Biochemist: This site on the predicted anti-sigma F protein from Desulfobacteraceae mixes exposed leucines with glutamates on a largely helical surface. A binder has to cover the greasy side chains without stranding the charged ones. Ours is a nanobody, numbered sequentially along the chain.

Target: MISSTWSATLDSLISMQEHVSSLAVEAGATAKQSLSISLIVEEIAVNIINYAYDTEESQTITIEFDKDSDHIYISFIDTGYAFDPLSAEEPDTTKDLNDRQIGGLGLFLVKQMADDIKYNRCDNKNILTVTLNLTN

Starting nanobody: EVQLVESGGGVVQPGGSLRLSCAASGSISSRNYRAWYRQAPGKQRELVALINSGGGTISADSVKGRFTISRVNAKDTVYLQMNSLRPEDTALYYCYMRQLTRTSRRDYWGQGTLVTVSS

A model of the two together, with the target as the first chain:
């Protein structure tokens, strides 16, 4: 298992995507799976940046990468407010705060590309785990 | 703001072909990807194909080898070439764009173009 931590900002996003995609290729992912992983990282990280925290300054995203012979496991961990992105489909009809982006909650693509996705909240952490089958 | 306009839908026989197009207009950033989604009656919307700004593509397993996504950046237009169409491909096809700036992420959907595959 490889664990890396980033500032929860859009500026960190390219580095997150490159890191996880490189690990996936080393684990045996195809070039198309690597593109899928890059898009999965973008969707999930941006949701955390826009939804889980009040401010950007003190918040982080931790990404844990693990594999077995047939699977890749990618966990996205934040310490923000409890929010299960798998249970929400759209924002409330009330006005959102400025600069918040919720376009369809962003997980639409992840659900289509991942073989499994699970949410857990424990110890004041949101943990979202994506599974991809290496034989796909 | 960005607007997406689909065209090319219609009625076709099984085994036939259609080419969908989606033109984007407005303030388009360099960090974007384009996609086609579809929704059949009573079903959830699903990804059909996606293309990033660098030309990398993803297709759903159900359409691999039959559908090809492409883009012409000079026109801000994406295409979906649909070959060997089957009745289960009948759906409303939406074009989609996600773009990212340093401070925002925005999603854009077209209104959809209907594809009907029937004898």
């Amino acid at each position: 298992m490889i664990s890396s931590t980033w500032s929860a900002t859009l500026d960190s996003l390219i580095s997150m995507q490159e890191h996880v995609s490189s690990l996936a290729v080393e684990a045996g992912a195809t070039a198309k799976q690597s593109l899928s992983i890059s898009l999965i990282v973008e969707e999930i990280a941006v949701n955390i940046i826009n939804y889980a925290y009040d401010t950007e300054e003190s918040q982080t995203i931790t990404i844990e990468f693990d594999k077995d012979s047939d699977h890749i496991y990618i966990s996205f961990i934040d310490t923000g407010y409890a929010f299960d992105p798998l249970s929400a489909e759209e924002p409330d009809t009330t006005k959102d705060l400025n600069d918040r982006q919720i376009g369809g909650l962003g997980l639409f693509l992840v659900k289509q590309m991942a073989d499994d996705i699970k949410y857990n909240r424990c110890d004041n952490k949101n943990i979202l785990t994506v599974t991809l089958n290496l034989t796909n | 703001e960005v607007q997406l306009v689909e065209s090319g839908g219609g009625v076709v026989q099984p085994g036939g072909s259609l080419r969908l197009s989606c033109a984007a207009s407005g303030s388009i950033s360099s960090r974007n990807y384009r996609a086609w989604y579809r929704q059949a009656p009573g079903k959830q919307r699903e990804l059909v194909a996606l293309i990033n700004s660098g030309g990398g593509t993803i297709s759903a397993d159900s359409v691999k080898g039959r559908f090809t996504i492409s883009r012409v950046n000079a026109k801000d237009t994406v295409y979906l070439q649909m070959n060997s169409l089957r009745p289960e491909d009948t759906a409303l096809y939406y074009c989609y764009m996600r773009q990212l700036t340093r401070t925002s992420r925005r999603d854009y959907w077209g209104q959809g173009t209907l594809v009907t595959v029937s004898s």

Structural biologist: Every structure and binding effect here is computed rather than measured. Each round makes swaps in the nanobody and compares the result with the reference, the best design so far.

Biochemist: First come S30N, Y33F and N52D. Ser30 has no steady contact, Tyr33 meets target Leu39 and hydrogen-bonds to Glu43, and Asn52 lies against target Leu35. What happens to binding?

Structural biologist: It is predicted to stay level, so the reference stands. Asn30 stays free, Asp52 keeps target Leu35, and Phe33 keeps Leu39 without the hydrogen bond. The ring may matter more than its hydroxyl.

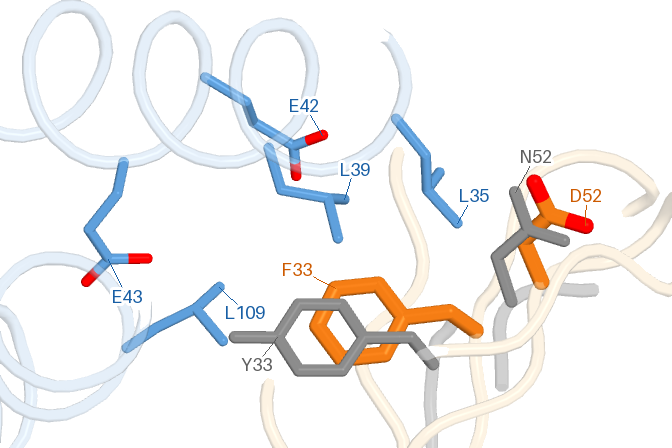
Y33F and N52D near target Leu35, Leu39 and Glu43, with old side chains gray, new ones orange and target residues blue. Dashes in these pictures mark polar contacts in a single prediction; the text counts only contacts that most of the models share.

Biochemist: Leu100 in CDR3 rests on target Leu13. Explain what L100I does.

Structural biologist: It leaves predicted binding unchanged and isn't kept. Ile100 holds target Leu13 and reaches Glu42, while binder Arg102 gains a backbone hydrogen bond to target Asp11. Either isomer seems to fit.

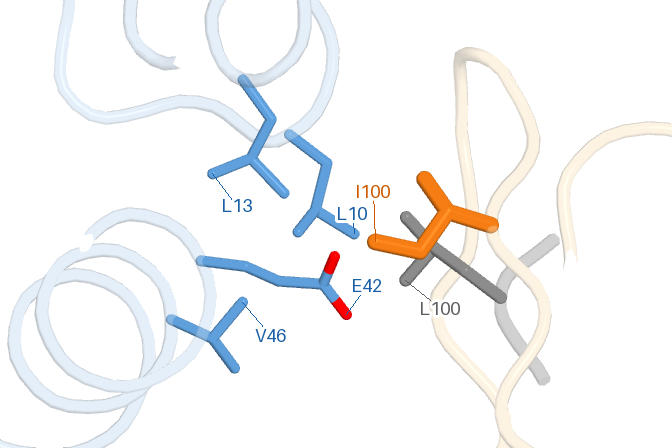
L100I with target Leu10, Leu13, Glu42 and Val46.

Biochemist: Asn32 in CDR1 has no steady target contact. Can you tell me how binding shifts, if at all, with N32E?

Structural biologist: It shifts upward in the prediction, making this the reference. Glu32 has no steady contact either, but binder Arg105 gains a salt bridge to target Glu42. The effect may be indirect, through the positioning of CDR3.

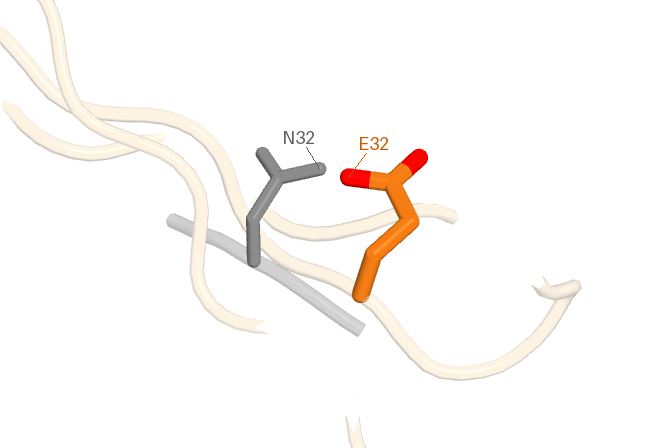
N32E, with no target residue close enough to draw.

Biochemist: Arg31 lies against target Ile14, Leu50 against Leu39, and Arg102 grazes Leu10 and Asp11. Would R31Y, L50Y and R102K make a stronger or weaker candidate?

Structural biologist: Far weaker, the model suggests, so we drop them. No reliable binding arrangement emerges, leaving no contacts to read. Tyrosine might crowd position 50, but the swaps can't be separated.

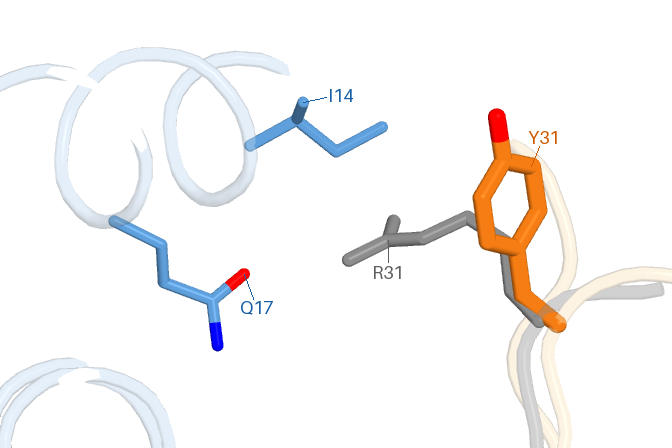
R31Y laid onto the reference pose, with target Ile14 and Gln17.

Biochemist: Ile58 in CDR2 sits against target Leu35 and Ser36. Does I58L improve binding?

Structural biologist: No, it's predicted to be roughly neutral, and the reference stays. Leu58 covers target Lys32 and Leu35, while binder Arg105 loses its bridge to target Glu42. Similar hydrophobic bulk probably does a similar job.

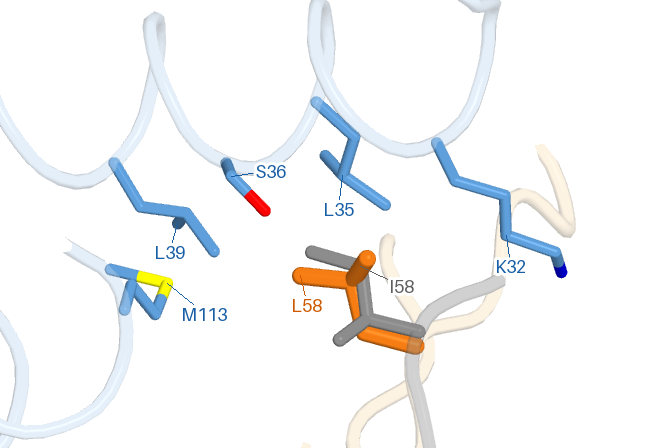
I58L with target Lys32, Leu35, Ser36 and Leu39.

Biochemist: Gly56 brushes target Leu35, Arg98 pairs with Glu42 and Glu43, and Arg102 grazes Leu10 and Asp11. What happens with G56V, R98T and R102H?

Structural biologist: Predicted binding deteriorates, so none is kept. Val56 meets target Ala31 and Leu35, and His102 remains marginal. Thr98 only skims target Glu42, and binder Leu47 loses a backbone hydrogen bond to target Gln112. The lost salt bridges plausibly outweigh the added packing, though nothing isolates them.

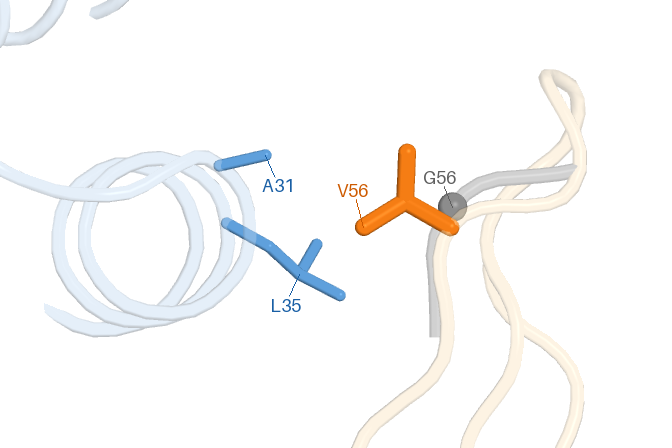
G56V with target Ala31 and Leu35.

Biochemist: Leu50 touches target Leu39, and Tyr96 has no steady partner. Arg105 bridges to target Glu42 and Glu43, hydrogen-bonds to the Glu42 backbone and leans on Val46. Explain what L50F, Y96L and R105K do.

Structural biologist: They severely impair predicted binding and are discarded. The model can't place this variant with confidence. A ring at 50, altered packing within the nanobody at 96, or lysine's shorter reach could each contribute.

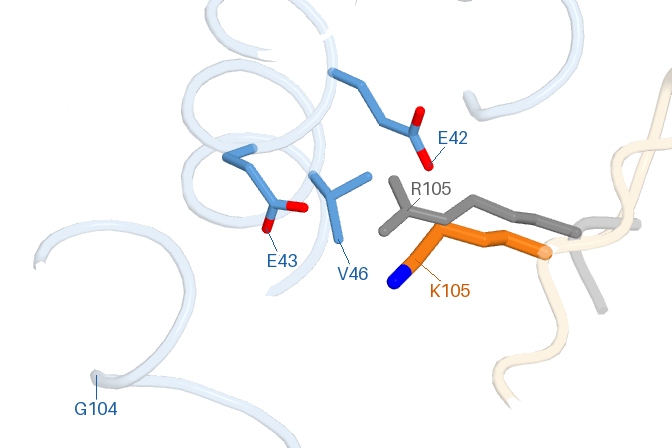
R105K with target Glu42, Glu43 and Val46.

Biochemist: Gly56 brushes target Leu35, Thr57 skims Lys32 and Leu35, and Tyr96 lacks a steady contact. How does binding shift with G56F, T57Q and Y96W?

Structural biologist: Sharply downward in the prediction, so the reference holds. Phe56 lies against target Lys32, Gln57 grazes Leu35, and Trp96 finds no partner. These contacts don't explain the drop, though the extra bulk might strain the nanobody.

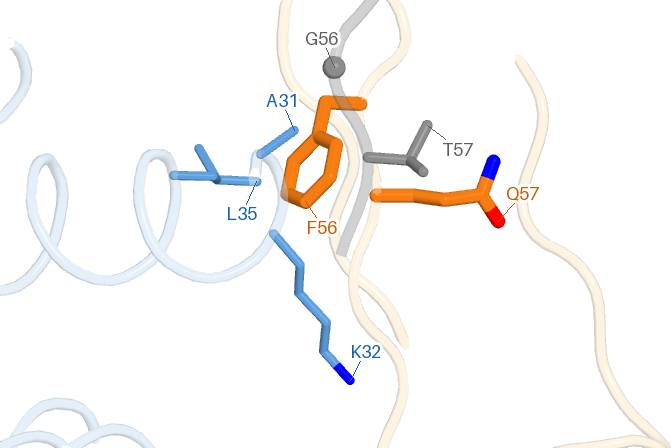
G56F and T57Q with target Ala31, Lys32 and Leu35.

Biochemist: Back to Arg105, with its bridges to target Glu42 and Glu43 and its contact with Val46. Is R105Y a stronger or weaker candidate?

Structural biologist: Neither; it's modelled as equivalent and isn't adopted. Tyr105 lies against target Leu10, Glu42 and Val46. The ring's packing apparently makes up for the salt bridges, so positive charge seems optional here.

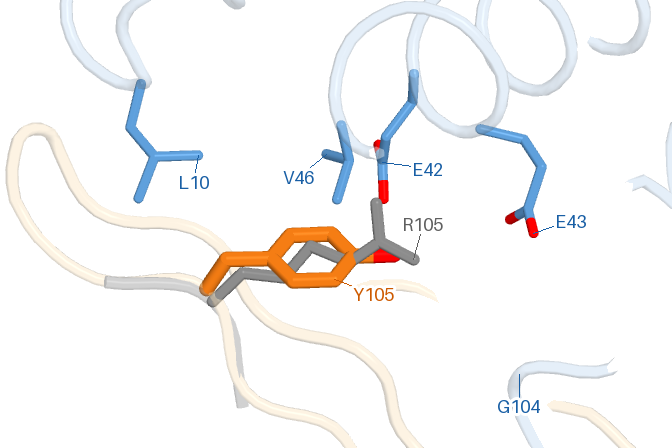
R105Y with target Leu10, Glu42, Glu43 and Val46.

Biochemist: Ile58 still rests on target Leu35 and Ser36. Does I58P improve binding?

Structural biologist: No, it makes predicted binding much worse, with no dependable pose, and we leave it. Proline lacks an amide hydrogen and restricts the backbone, so it probably distorts a stretch that accommodates both isoleucine and leucine.

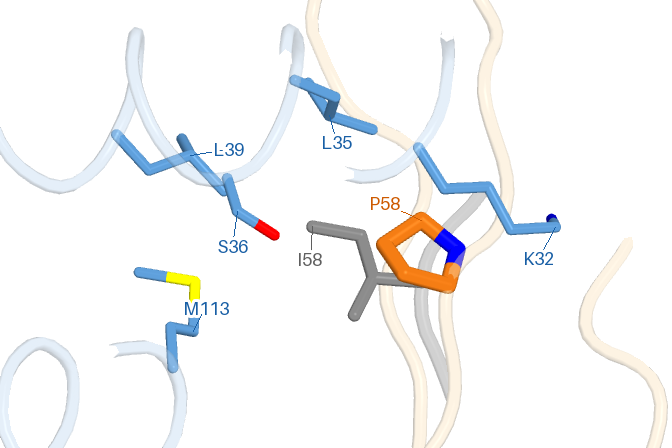
I58P laid onto the reference pose, with target Lys32, Leu35 and Ser36.

Biochemist: Arg34 has no steady contact, Gly56 brushes target Leu35, and Ile58 meets Leu35 and Ser36. What happens with R34M, G56D and I58L?

Structural biologist: Predicted binding improves, and all three enter the reference. Met34 has no steady contact, Asp56 grazes target Leu35, and Leu58 covers Lys32 and Leu35. Binder Asn52 leaves target Leu35. I58L alone was neutral, which points to the other swaps or the combination, but the contacts offer no clear reason.

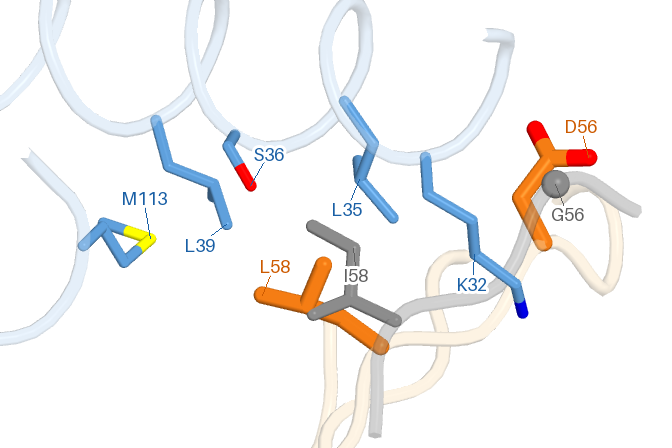
I58L and G56D with target Lys32, Leu35 and Ser36.

Biochemist: Ser104 just reaches target Leu10. Explain what S104T does.

Structural biologist: It leaves computed binding unchanged and isn't retained. Thr104 touches target Leu10 just as lightly, so the added methyl probably buries little. Binder Gln39 loses a hydrogen bond to target Thr93 without evident cost.

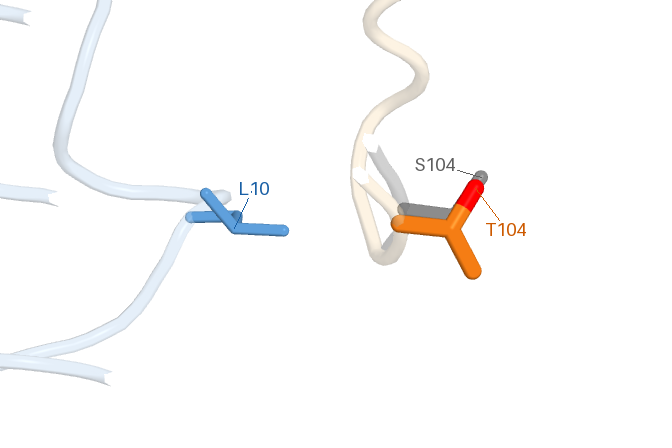
S104T with target Leu10.

Biochemist: Leu50 meets target Leu39, Arg98 lies against Glu42 and pairs with its charge, and Thr103 grazes Leu10. How does binding shift with L50I, R98N and T103K?

Structural biologist: Far downward, by prediction, so the reference stays. Ile50 keeps target Leu39, Lys103 grazes Leu10, and Asn98 offers Glu42 a hydrogen bond in place of the salt bridge. Binder Arg31 also loses its hydrogen bond to target Gln17. Lost charge at 98 is again a suspect, as is the altered branching at 50.

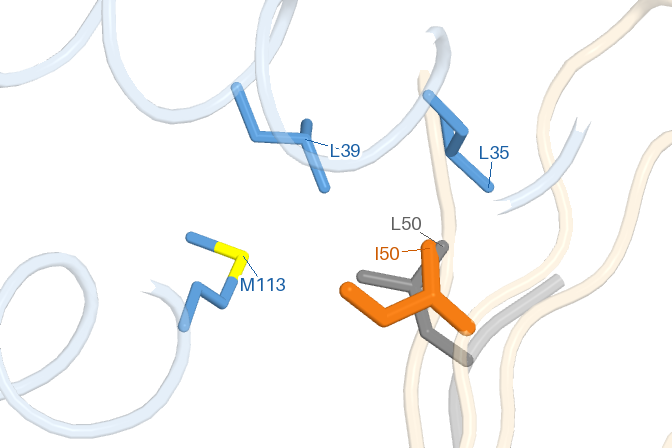
L50I with target Leu35, Leu39 and Met113.

Biochemist: Arg31 lies against target Ile14 and hydrogen-bonds to Gln17. Would R31I be stronger or weaker?

Structural biologist: Stronger, the prediction says, and it becomes the reference. Ile31 has no steady target contact. Binder Arg98 gains a bridge to target Glu43 while packing less against Glu42, and binder Glu32 comes near Glu42 despite their like charges. Perhaps removing Arg31 lets the loops settle differently around the glutamates.

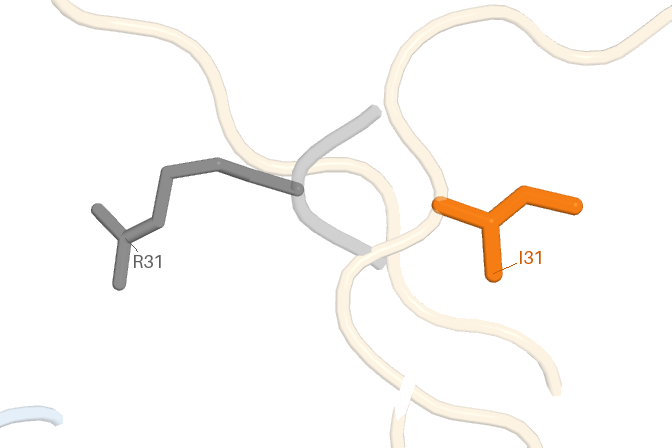
R31I with the old binder laid onto the new pose and no target residue close enough to draw.

Biochemist: Leu50 meets target Leu39, Thr101 brushes Leu10, and Arg102 holds Asp11 by a salt bridge and a backbone hydrogen bond. Do L50F, T101K and R102Q improve binding?

Structural biologist: No, predicted binding is far worse, and they're dropped. Phe50 keeps target Leu39, Lys101 has no steady contact, and Gln102 only skims Leu10 and Asp11. Binder Thr57 loses a hydrogen bond to target Lys32, and binder Arg105 its bridge to target Glu43. Weaker charge pairing and crowding at 50 are both plausible causes.

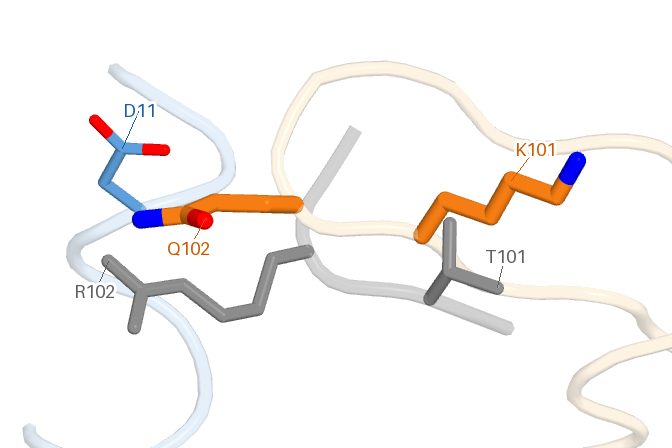
R102Q and T101K with target Asp11.

Biochemist: Which design comes out best overall?

Structural biologist: The one carrying R31I, N32E, R34M, G56D and I58L. It is predicted to bind far better than the start, with a confidently modelled interface.

Final nanobody: EVQLVESGGGVVQPGGSLRLSCAASGSISSIEYMAWYRQAPGKQRELVALINSGGDTLSADSVKGRFTISRVNAKDTVYLQMNSLRPEDTALYYCYMRQLTRTSRRDYWGQGTLVTVSS

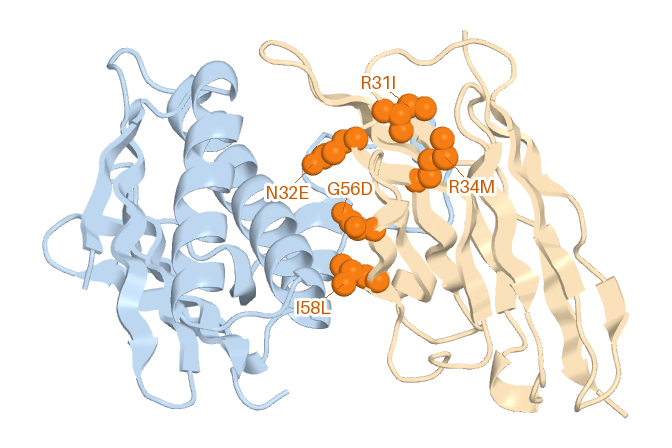
The whole final complex, with the target pale blue, the binder pale orange and side chains that differ from the start as orange spheres.

Biochemist: So what does this target want from a binder?

Structural biologist: The predictions favor hydrophobic cover beside positive charge. Binder Tyr33 and Leu50 cover target Leu39. Leucine or isoleucine suits position 58, over target Leu35, and position 100, over target Leu13. In the framework, binder Arg45, Leu47, Tyr94 and Trp109 cover target Leu97, Leu105, Phe108 and Leu109, though no swap tests them.

For the acidic patches, they favor binder Arg98 against target Glu42 and Glu43, and binder Arg102 against target Asp11. Position 105 takes arginine or tyrosine, either long enough to reach target Val46. Positions with little direct contact matter too, with isoleucine favored at 31, glutamate at 32, and the Met34, Asp56 and Leu58 set as a group.

They argue against proline at 58. Replacing Leu50, Tyr96, Arg98 or Arg102, or putting a hydrophobic side chain at 56, also looks risky, although those swaps always come with others, so their individual costs remain uncertain.